A methionine sits at the heart of this binding site, its flexible, greasy side chain sharing a helical surface with valines, a threonine and an alanine. It belongs to the target, a four-helix bundle copper-binding protein from Planctomycetia, whose sequence here may be one domain of the whole. The binder is a nanobody. Every structure and outcome below is computed, and none has been tested at the bench.

Target: MLGEKSNNACPKCCLECAAVCRLCVEAMTIDAKFANDYCRLCAQVCNWCAEECAAHDHDHCQKSAEACRRCAEACQSVAA

Starting nanobody: QVQLQESGGGTVQPGGSLKLSCSAAPESISSINTMGWFRQAPGQEREFVAGIFWALDYPYYADSVKGRFTISRDNAMNAVYLQMNSVKAEDTAVYYCAAKGPGGGLRSSEYYAYWGQGTQVTVSS

Backbone model:
């Protein structure tokens, strides 16, 4: 669970982004009652995570940043 | 404007397979958030079958077809496919390709602005 050093939040925020993105996508595709609220939160979390991951030169961090940006954009398109 | 053209309909035996195709006009694809398939049997309302959430290439399905149908897309050709496996008599319907712009309602036909002409799928013993 906890075990990462404090200087790189990318692995931890990627887990959070993935979890909220999955919640948002599942909620959107069933037209769930609170889907718009989840999508707005998801966009916030994933945009933040994209910035955290983009700050690191590792390949998996850059791929994670790209995935987070795509999810944030997708959630915004539904919540708009 | 998105212009949609379906193909691939026909007659198939129960338990068989059929693949439907839908092509979109290349210029307009950037304004949509999902593309997918609806169907309408005689005397029934048009119902959602499957869709792809375009930004994430994420497929989603009606419960009645989950595990039997697979939706996919061709990024280069602006095309969407519906692979229908293990078909049942209840799958008999006119299948419509459809697309929508931004906003929710990913399963509700009233939010889809662009529609193809429909292609008949008949499952008969």
């Amino acid at each position: 669970m906890l075990g990462e050093k404090s200087n790189n939040a990318c692995p931890k925020c990627c887990l959070e982004c993935a979890a909220v993105c999955r919640l948002c996508v599942e909620a959107m595709t069933i037209d769930a009652k609170f889907a718009n609220d989840y999508c707005r939160l998801c966009a916030q979390v994933c945009n933040w995570c994209a910035e955290e991951c983009a700050a690191h030169d590792h390949d998996h961090c850059q791929k994670s940043a790209e995935a987070c940006r795509r999810c944030a954009e997708a959630c915004q398109s539904v919540a708009a | 404007q998105v212009q949609l053209q379906e193909s691939g309909g026909g007659t198939v035996q129960p338990g068989g397979s059929l693949k439907l195709s839908c092509s979109a006009a290349p210029e307009s694809i950037s304004s949509i958030n999902t593309m997918g398939w609806f169907r309408q049997a005689p005397g029934q309302e048009r119902e959602f079958v499957a869709g792809i959430f375009w930004a994430l290439d994420y497929p989603y399905y009606a419960d009645s077809v989950k595990g039997r149908f697979t939706i996919s897309r061709d990024n280069a050709m602006n095309a969407v496919y519906l692979q229908m496996n293990s078909v049942k008599a209840e799958d008999t319907a006119v299948y419509y390709c459809a697309a929508k712009g931004p906003g929710g309602g990913l399963r509700s036909s009233e939010y889809y602005a662009y529609w193809g002409q429909g292609t008949q799928v008949t499952v008969s013993s």

Numbering runs sequentially along each chain, without an antibody scheme. At the start, the binder's CDR2 loop lays Phe53 against the target's Met28 (that methionine), Ala74 and Val78, while its CDR3 loop meets target residues 28 to 31, Ser77 and Val78. Each step mutates the incumbent, the best binder so far, and is judged against it.

## Step 1: CDR2 and CDR3

Do phenylalanine 53 to tyrosine, leucine 56 to isoleucine and glycine 101 to aspartate make the nanobody less effective at binding?

Prediction: Yes, less effective, with no reliable pose. The binder's Phe53 and Leu56 both rest on target Ala74, while Gly101 has no steady partner. An added hydroxyl or altered branching may fit that nonpolar patch poorly. The starting design stays.

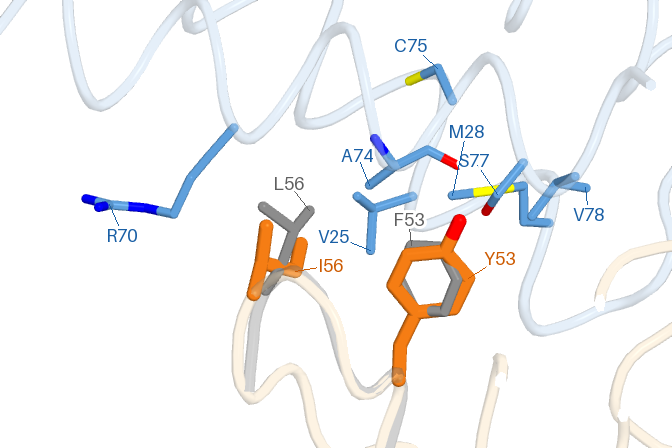
Tyr53 and Ile56 overlaid on the incumbent's pose near target Met28, Ala74 and Val78, with old side chains gray, new ones orange and target residues blue. Here and below, any dashes link polar atoms that lie close in one sampled model; the text goes by what most predictions agree on, which may be fewer bonds.

## Step 2: Positions 34 and 106

Are threonine 34 to isoleucine and leucine 106 to alanine harmful or helpful to the complex?

Prediction: Helpful, by a large margin, and both are carried forward. In CDR3, Ala106 gives up leucine's packing on target Thr29 but still meets Met28 and Asp31, and adds a backbone-to-backbone hydrogen bond with Met28. The smaller side chain may let the main chains approach. In CDR1, Ile34 grazes Met28, where threonine had no steady contact.

The binder's Phe53 also shifts from target Ala74 and Val78 toward Val25 and Thr29, its Tyr58 leaves Thr29, and its Gly104 backbone gains a hydrogen bond to target Asn36. Neither mutation can claim the credit alone.

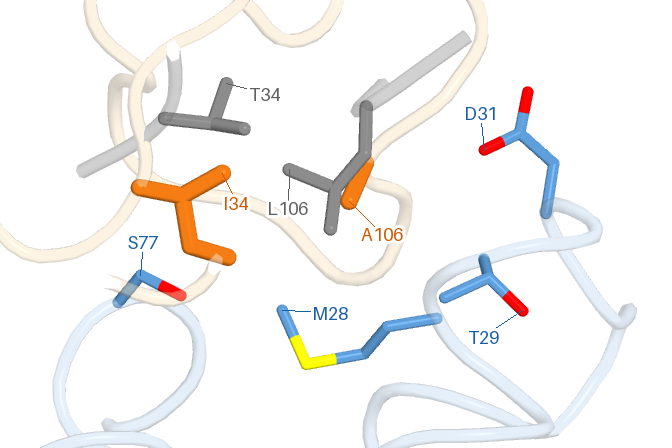
Leucine 106 to alanine and threonine 34 to isoleucine, with target Met28, Thr29 and Asp31.

## Step 3: Positions 53, 56 and 107

What happens to binding with phenylalanine 53 to proline, leucine 56 to valine and arginine 107 to tyrosine?

Prediction: Severely impaired binding, with no dependable pose. The mutations remove the ring covering target Val25, Met28 and Thr29, shorten the side chain on Cys71 and Ala74, and replace the arginine bonded to Thr29's backbone. Any of these losses could matter.

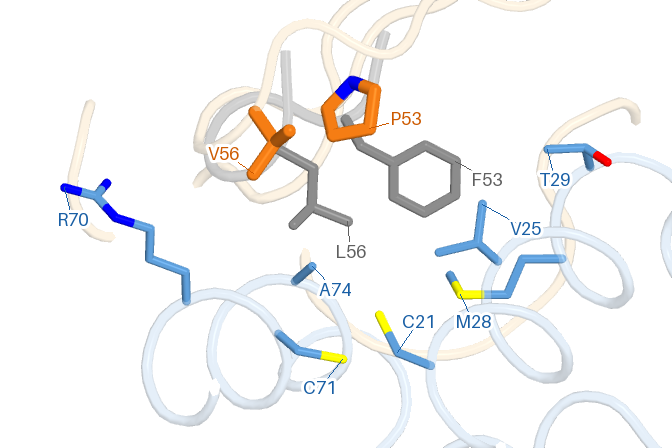
Pro53 and Val56 overlaid on the incumbent's pose, near target Val25, Met28, Cys71 and Ala74.

## Step 4: Positions 53, 55 and 105

Do phenylalanine 53 to tyrosine, alanine 55 to glycine and glycine 105 to serine weaken the binder?

Prediction: Yes, greatly, and the complex is left uncertain. The binder's Ala55 only brushes target Arg70, and its Gly105 skims Met28 and Asp31. Tyr53 again brings a hydroxyl to a mostly nonpolar patch, though moving glycines could also disturb the loops.

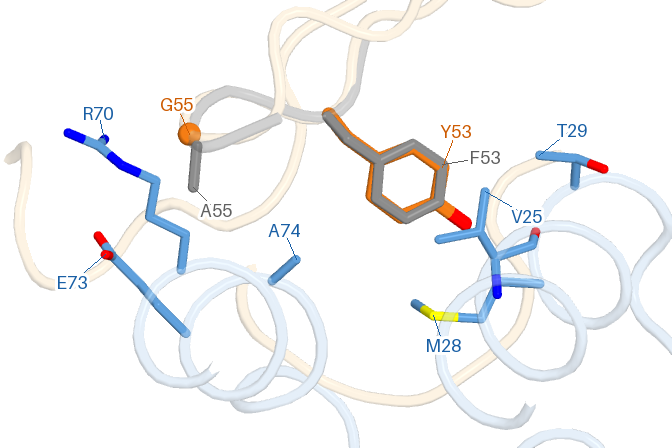
Tyr53 and Gly55 overlaid on the incumbent's pose, near target Val25, Met28 and Arg70.

## Step 5: Positions 33 and 54

Do asparagine 33 to aspartate and tryptophan 54 to leucine harm or help the complex?

Prediction: They harm it badly, leaving no trustworthy pose. In CDR1, Asn33 lightly touches target Glu73 and Ser77, while the binder's Trp54 has no steady contact. A new negative charge near Glu73 might be unwelcome, but such slim contacts explain little.

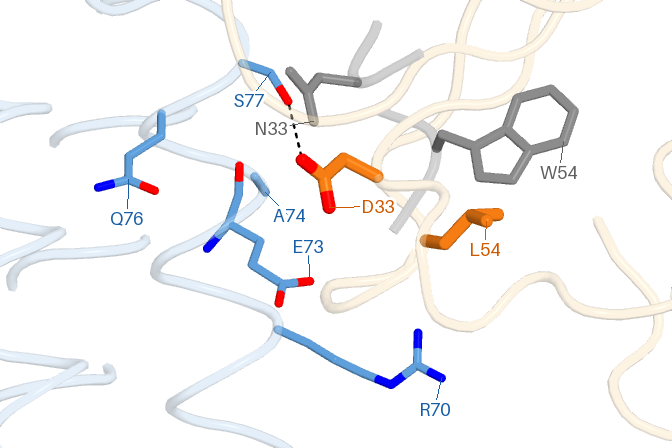
Asparagine 33 to aspartate and tryptophan 54 to leucine, with target Glu73 and Ser77.

## Step 6: Within CDR3

How does binding fare with lysine 100 to tryptophan, proline 102 to aspartate and glycine 104 to aspartate?

Prediction: Heavily impaired, with no settled placement. The binder's Lys100 lies against target Met28, its Gly104 bonds to Asn36, and its Pro102 has no steady partner. Adding bulk while removing a proline and a glycine plausibly reshapes the loop.

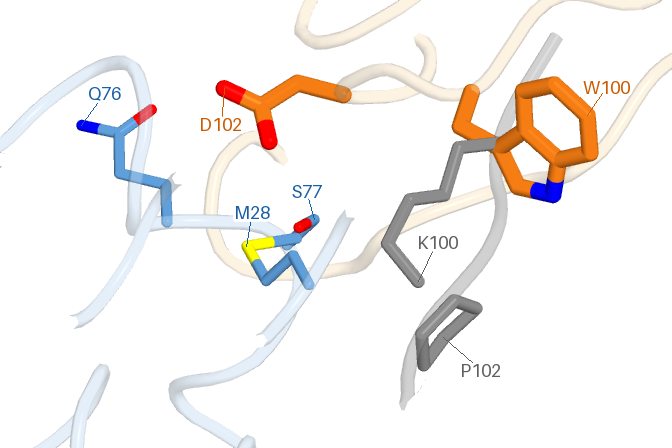
Trp100 and Asp102 overlaid on the incumbent's pose, near target Met28, Gln76 and Ser77.

## Step 7: Positions 34, 104 and 107

Is the binder less effective with isoleucine 34 to valine, glycine 104 to glutamate and arginine 107 to serine?

Prediction: Yes, less effective. None of the new residues holds a steady contact. The touch on target Met28 goes, as do hydrogen bonds to Asn36, Thr29 and Asp31, including the one from the binder's neighbouring Ser108. A new bond from binder Tyr58 to target Glu26 apparently cannot compensate.

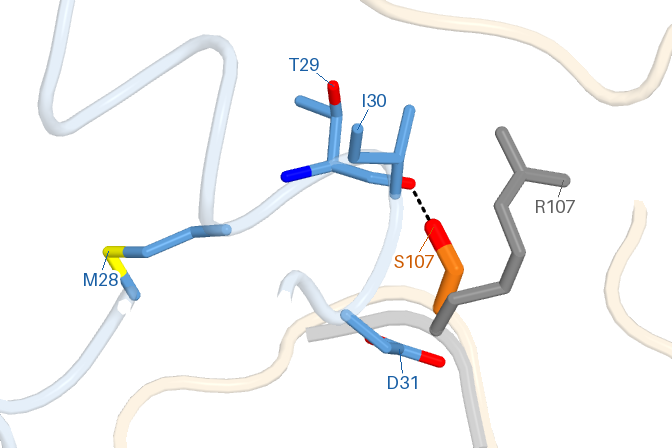
Arginine 107 to serine, with target Thr29, Ile30 and Asp31.

## Step 8: A lysine at 107

Are isoleucine 34 to valine, glycine 104 to glutamate and arginine 107 to lysine harmful or helpful?

Prediction: Harmful. Lys107 keeps the backbone bond to target Asp31 but loses arginine's bond to Thr29, so positive charge alone seems not to reproduce that contact. The binder's Glu104 leans on target Ala35 and Asn36 without glycine's hydrogen bond, and its Val34 grazes Val78 instead of Met28.

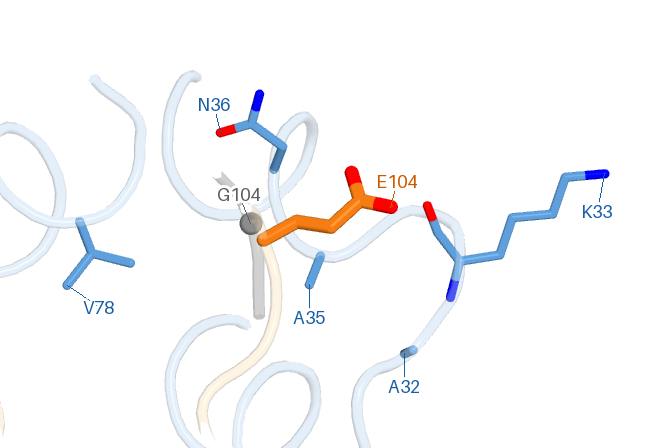
Glycine 104 to glutamate, with target Ala35, Asn36 and Val78.

## Step 9: Positions 33 and 103

What is the binding outcome of asparagine 33 to aspartate and glycine 103 to alanine?

Prediction: Greatly impaired binding. The binder's Asp33 now presses on target Ser77 and hydrogen bonds to it, while Ala103 still skims target Asn36 but leaves Val78. These contacts do not explain so large a loss; perhaps the loop needs glycine's flexibility.

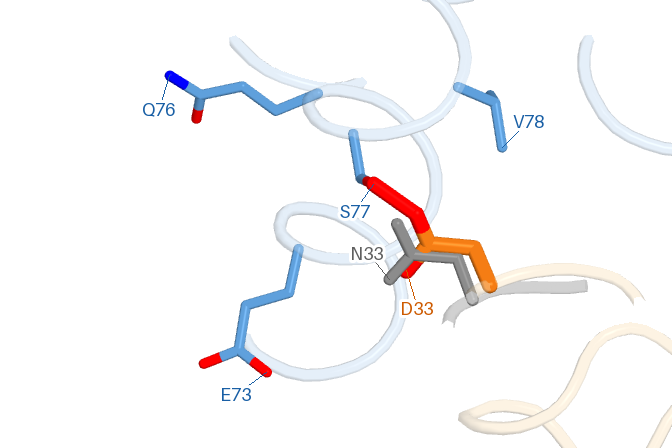
Asparagine 33 to aspartate, with target Glu73, Ser77 and Val78.

## Step 10: Positions 33 and 59

Do asparagine 33 to aspartate and proline 59 to threonine reduce binding?

Prediction: Yes, binding is weaker. The binder's Asp33 bonds to target Ser77 and rests on Ala74, while position 59 has no steady contact before or after. Binder Ala55, Leu56 and Gly103 even gain contacts with target Arg70, Cys21 and Val78, respectively. The contacts leave this decline unexplained.

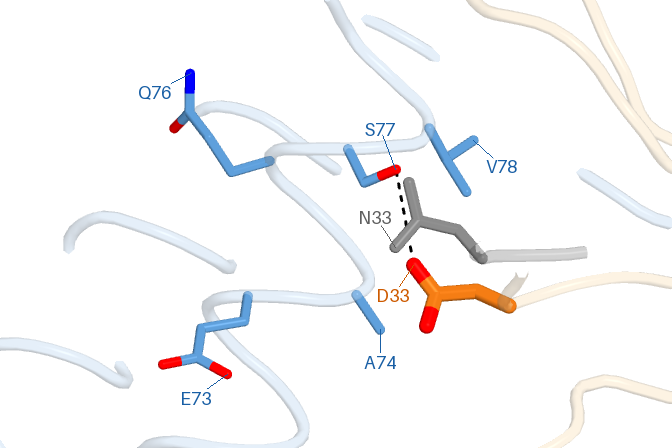
Asparagine 33 to aspartate, with target Ala74 and Ser77.

## Step 11: Positions 56 and 105

Do leucine 56 to glutamate and glycine 105 to leucine harm or help?

Prediction: They do great harm, and no convincing pose emerges. Glutamate brings charge to the nonpolar spot formed by target Cys71 and Ala74, while leucine may crowd the CDR3 loop beside target Met28 and Asp31.

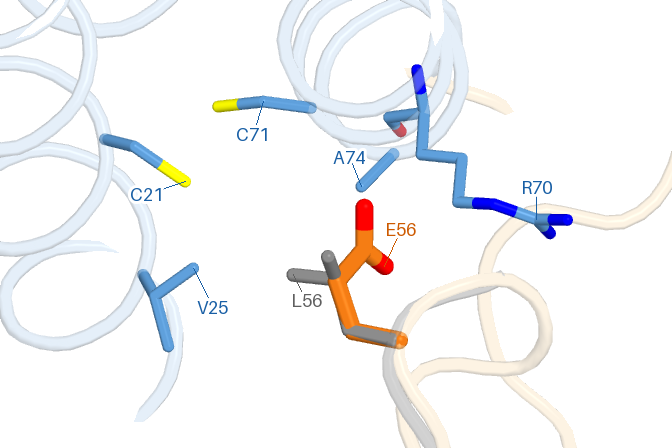
Glu56 overlaid on the incumbent's pose, near target Cys71 and Ala74.

## Step 12: Positions 56, 60 and 101

How would you characterise binding after leucine 56 to methionine, tyrosine 60 to phenylalanine and glycine 101 to tyrosine?

Prediction: Sharply impaired, without a credible pose. Methionine keeps position 56 greasy but changes its shape, and Phe60 strips the hydroxyl from a ring lying on target Thr29. Those changes look mild, so the bulky Tyr101 in CDR3 is also a suspect.

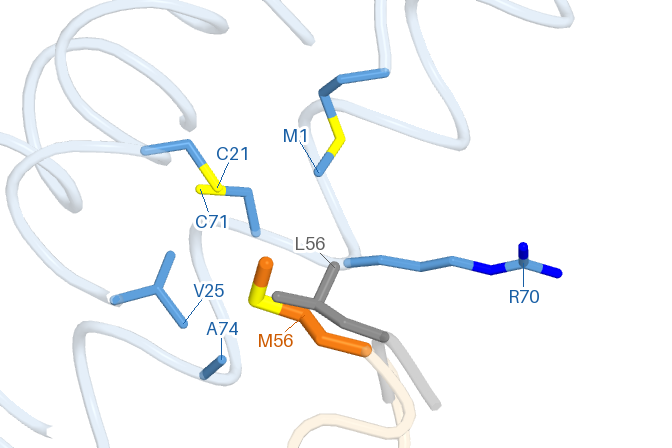
Leucine 56 to methionine, with target Cys21, Cys71 and Ala74.

## Step 13: Positions 56 and 101

Do leucine 56 to proline and glycine 101 to leucine make the binder less effective?

Prediction: Yes, far less, and its placement is unresolved. Proline constrains the CDR2 backbone and probably cannot match leucine's reach toward target Cys71 and Ala74. The binder's Gly101 has no steady contact to lose, but may shape its loop.

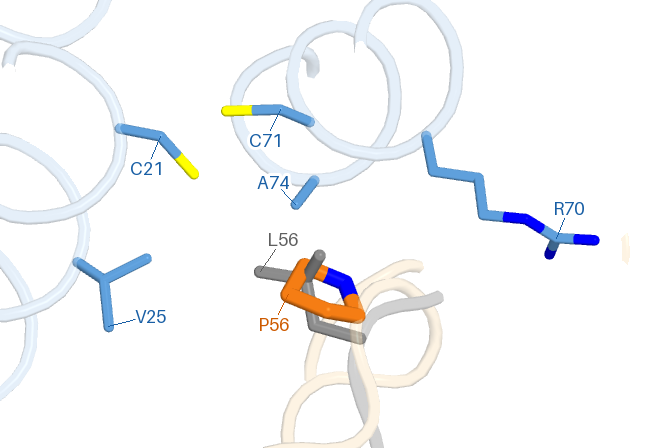
Pro56 overlaid on the incumbent's pose, near target Cys71 and Ala74.

## Step 14: Positions 58, 104 and 107

Are tyrosine 58 to histidine, glycine 104 to isoleucine and arginine 107 to asparagine harmful or helpful?

Prediction: Very harmful, with no reliable complex. Histidine offers target Val25 a smaller, more polar ring. Isoleucine restricts the backbone that bonds to target Asn36, and asparagine is probably too short to copy arginine's bond to Thr29.

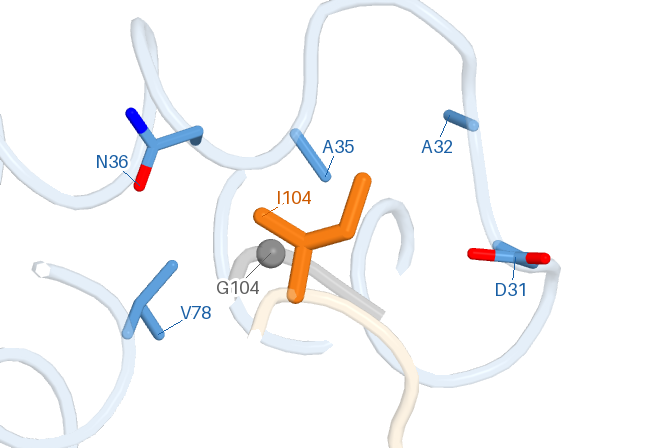
Glycine 104 to isoleucine, with target Ala35, Asn36 and Val78.

## Step 15: Positions 60 and 108

What becomes of binding with tyrosine 60 to asparagine and serine 108 to histidine?

Prediction: It is strongly impaired, and no firm pose forms. Asparagine lacks the broad ring that rests on target Thr29, and histidine adds bulk where the binder's backbone bonds to target Asp31. Either could be responsible.

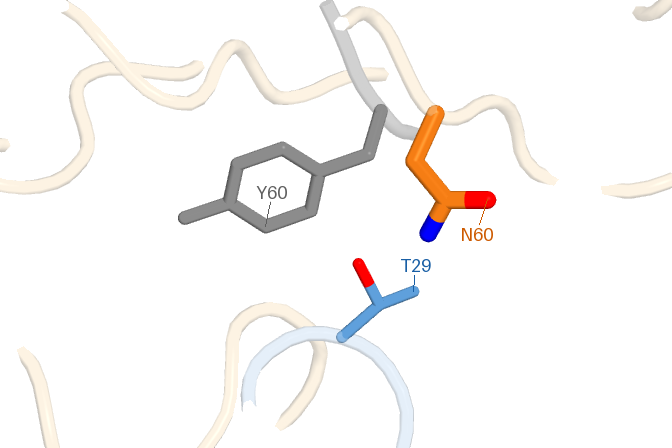
Tyrosine 60 to asparagine, with target Thr29.

## Step 16: Positions 55, 101 and 104

Do alanine 55 to threonine, glycine 101 to leucine and glycine 104 to serine weaken binding?

Prediction: Yes, they weaken it. The binder's Thr55 brushes target Arg70, Glu73 and Ala74, and its Leu101 finds no steady partner. Ser104 trades the hydrogen bond to target Asn36 for glancing contacts, a likely cost even though binder Gly103 gains a backbone bond with target Val78.

Leu101 allows a pose here, which points toward Pro56 as the main problem in step 13.

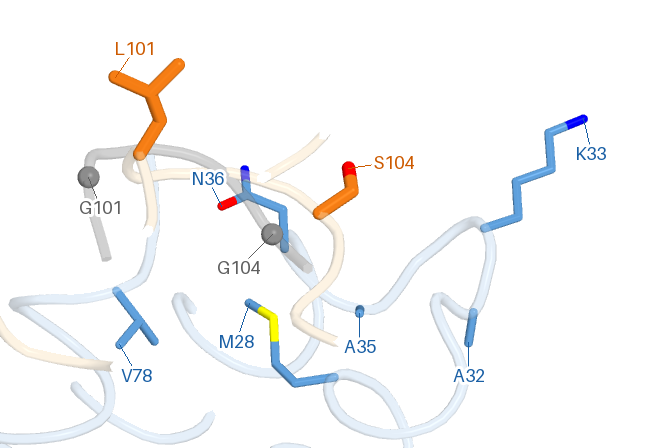
Glycine 104 to serine and glycine 101 to leucine, with target Met28, Ala35 and Asn36.

## Step 17: Positions 34, 55 and 102

Do isoleucine 34 to threonine, alanine 55 to lysine and proline 102 to glutamine harm or help the complex?

Prediction: They harm it. The binder's Lys55 forms a salt bridge with target Glu73, its Gln102 skims Ser77, Val78 and Ala80, and its Ser108 gains a bond to Asp31. However, Thr34 loses the touch on target Met28. That loss, or a loop loosened without proline, may outweigh the gains.

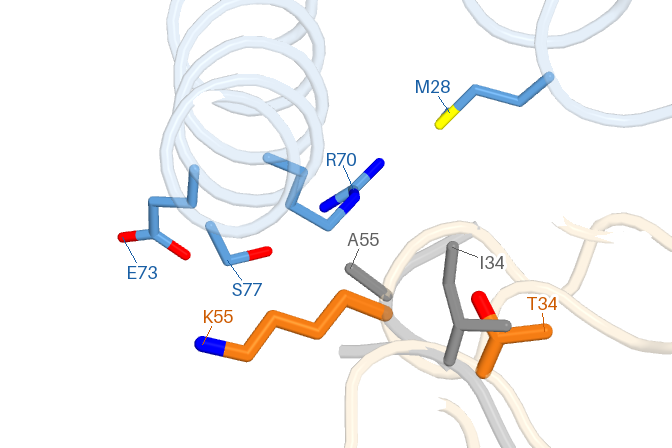
Alanine 55 to lysine and isoleucine 34 to threonine, with target Met28 and Glu73.

## Step 18: Positions 33, 54 and 55

What is the binding outcome of asparagine 33 to aspartate, tryptophan 54 to leucine and alanine 55 to lysine?

Prediction: Improved binding, and all three are carried forward. The binder's Asp33 hydrogen bonds to target Ser77 and rests against it and Val78. Lys55 also bonds to Ser77 and lies on target Ala74, where alanine merely brushed Arg70. Leu54 has no steady contact.

Only Lys55 separates this design from step 5, so it makes the difference in this setting. Its positive charge may offset Asp33 near target Glu73, though step 17 suggests that lysine does not guarantee a gain.

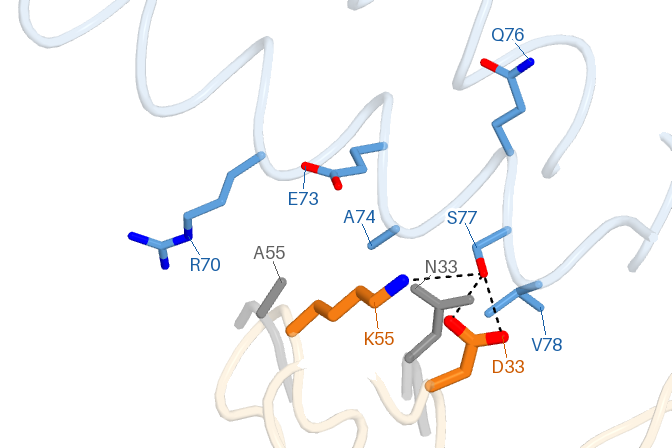
Asparagine 33 to aspartate and alanine 55 to lysine, with target Ala74, Ser77 and Val78.

## Step 19: Positions 56 and 104

Do leucine 56 to lysine and glycine 104 to glutamate make the binder less effective?

Prediction: Yes, much less, with no dependable pose. Lysine puts charge against target Cys71 and Ala74, and glutamate replaces the glycine bonded to Asn36. Both changes plausibly contribute, and the incumbent stays.

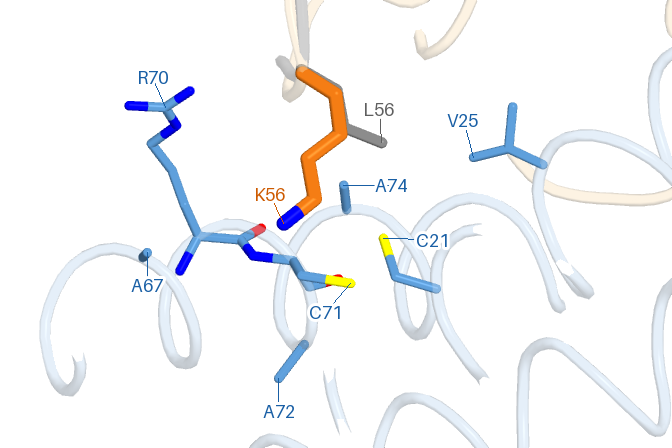
Lys56 overlaid on the incumbent's pose, near target Arg70, Cys71 and Ala74.

## What this target wants

The best design comes from step 18 and carries Asp33, Ile34, Leu54, Lys55 and Ala106. It is predicted to bind far better than the start, with moderate confidence in the modelled interface.

Final nanobody: QVQLQESGGGTVQPGGSLKLSCSAAPESISSIDIMGWFRQAPGQEREFVAGIFLKLDYPYYADSVKGRFTISRDNAMNAVYLQMNSVKAEDTAVYYCAAKGPGGGARSSEYYAYWGQGTQVTVSS

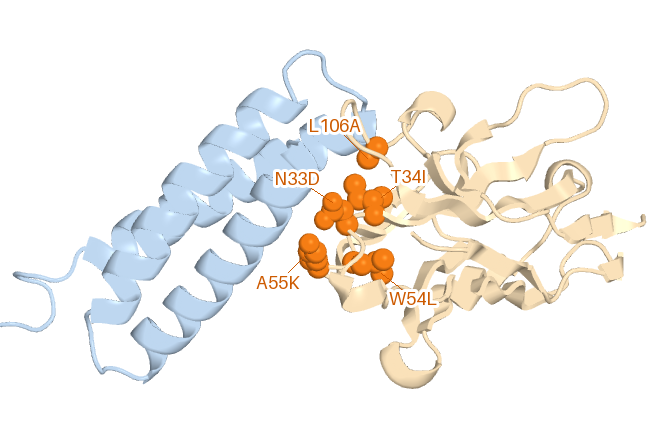
The final complex, with the target pale blue, the binder pale orange and side chains that differ from the start as orange spheres.

The predictions favor nonpolar cover from CDR2: Phe53 on the target's Val25, Met28 and Thr29, Leu56 on Cys71 and Ala74, and the rings of Tyr58 and Tyr60 on Val25 and Thr29. At the edge, they favor the binder's Asp33 and Lys55 together, both bonding to target Ser77.

In CDR3, they favor a compact loop that offers its backbone: Gly104 to target Asn36, a small Ala106 (introduced alongside Ile34) to Met28, and positions 106 to 108 to Asp31. Arg107 adds the long side chain that reaches the backbone of target Thr29.

They disfavor replacing the binder's Phe53 or Leu56, even with close relatives, adding side chains to the CDR3 glycines, swapping out Arg107, and using Asp33 without Lys55. Because every step combines mutations, these warnings describe recurring patterns, and no single residue is proven to be the cause.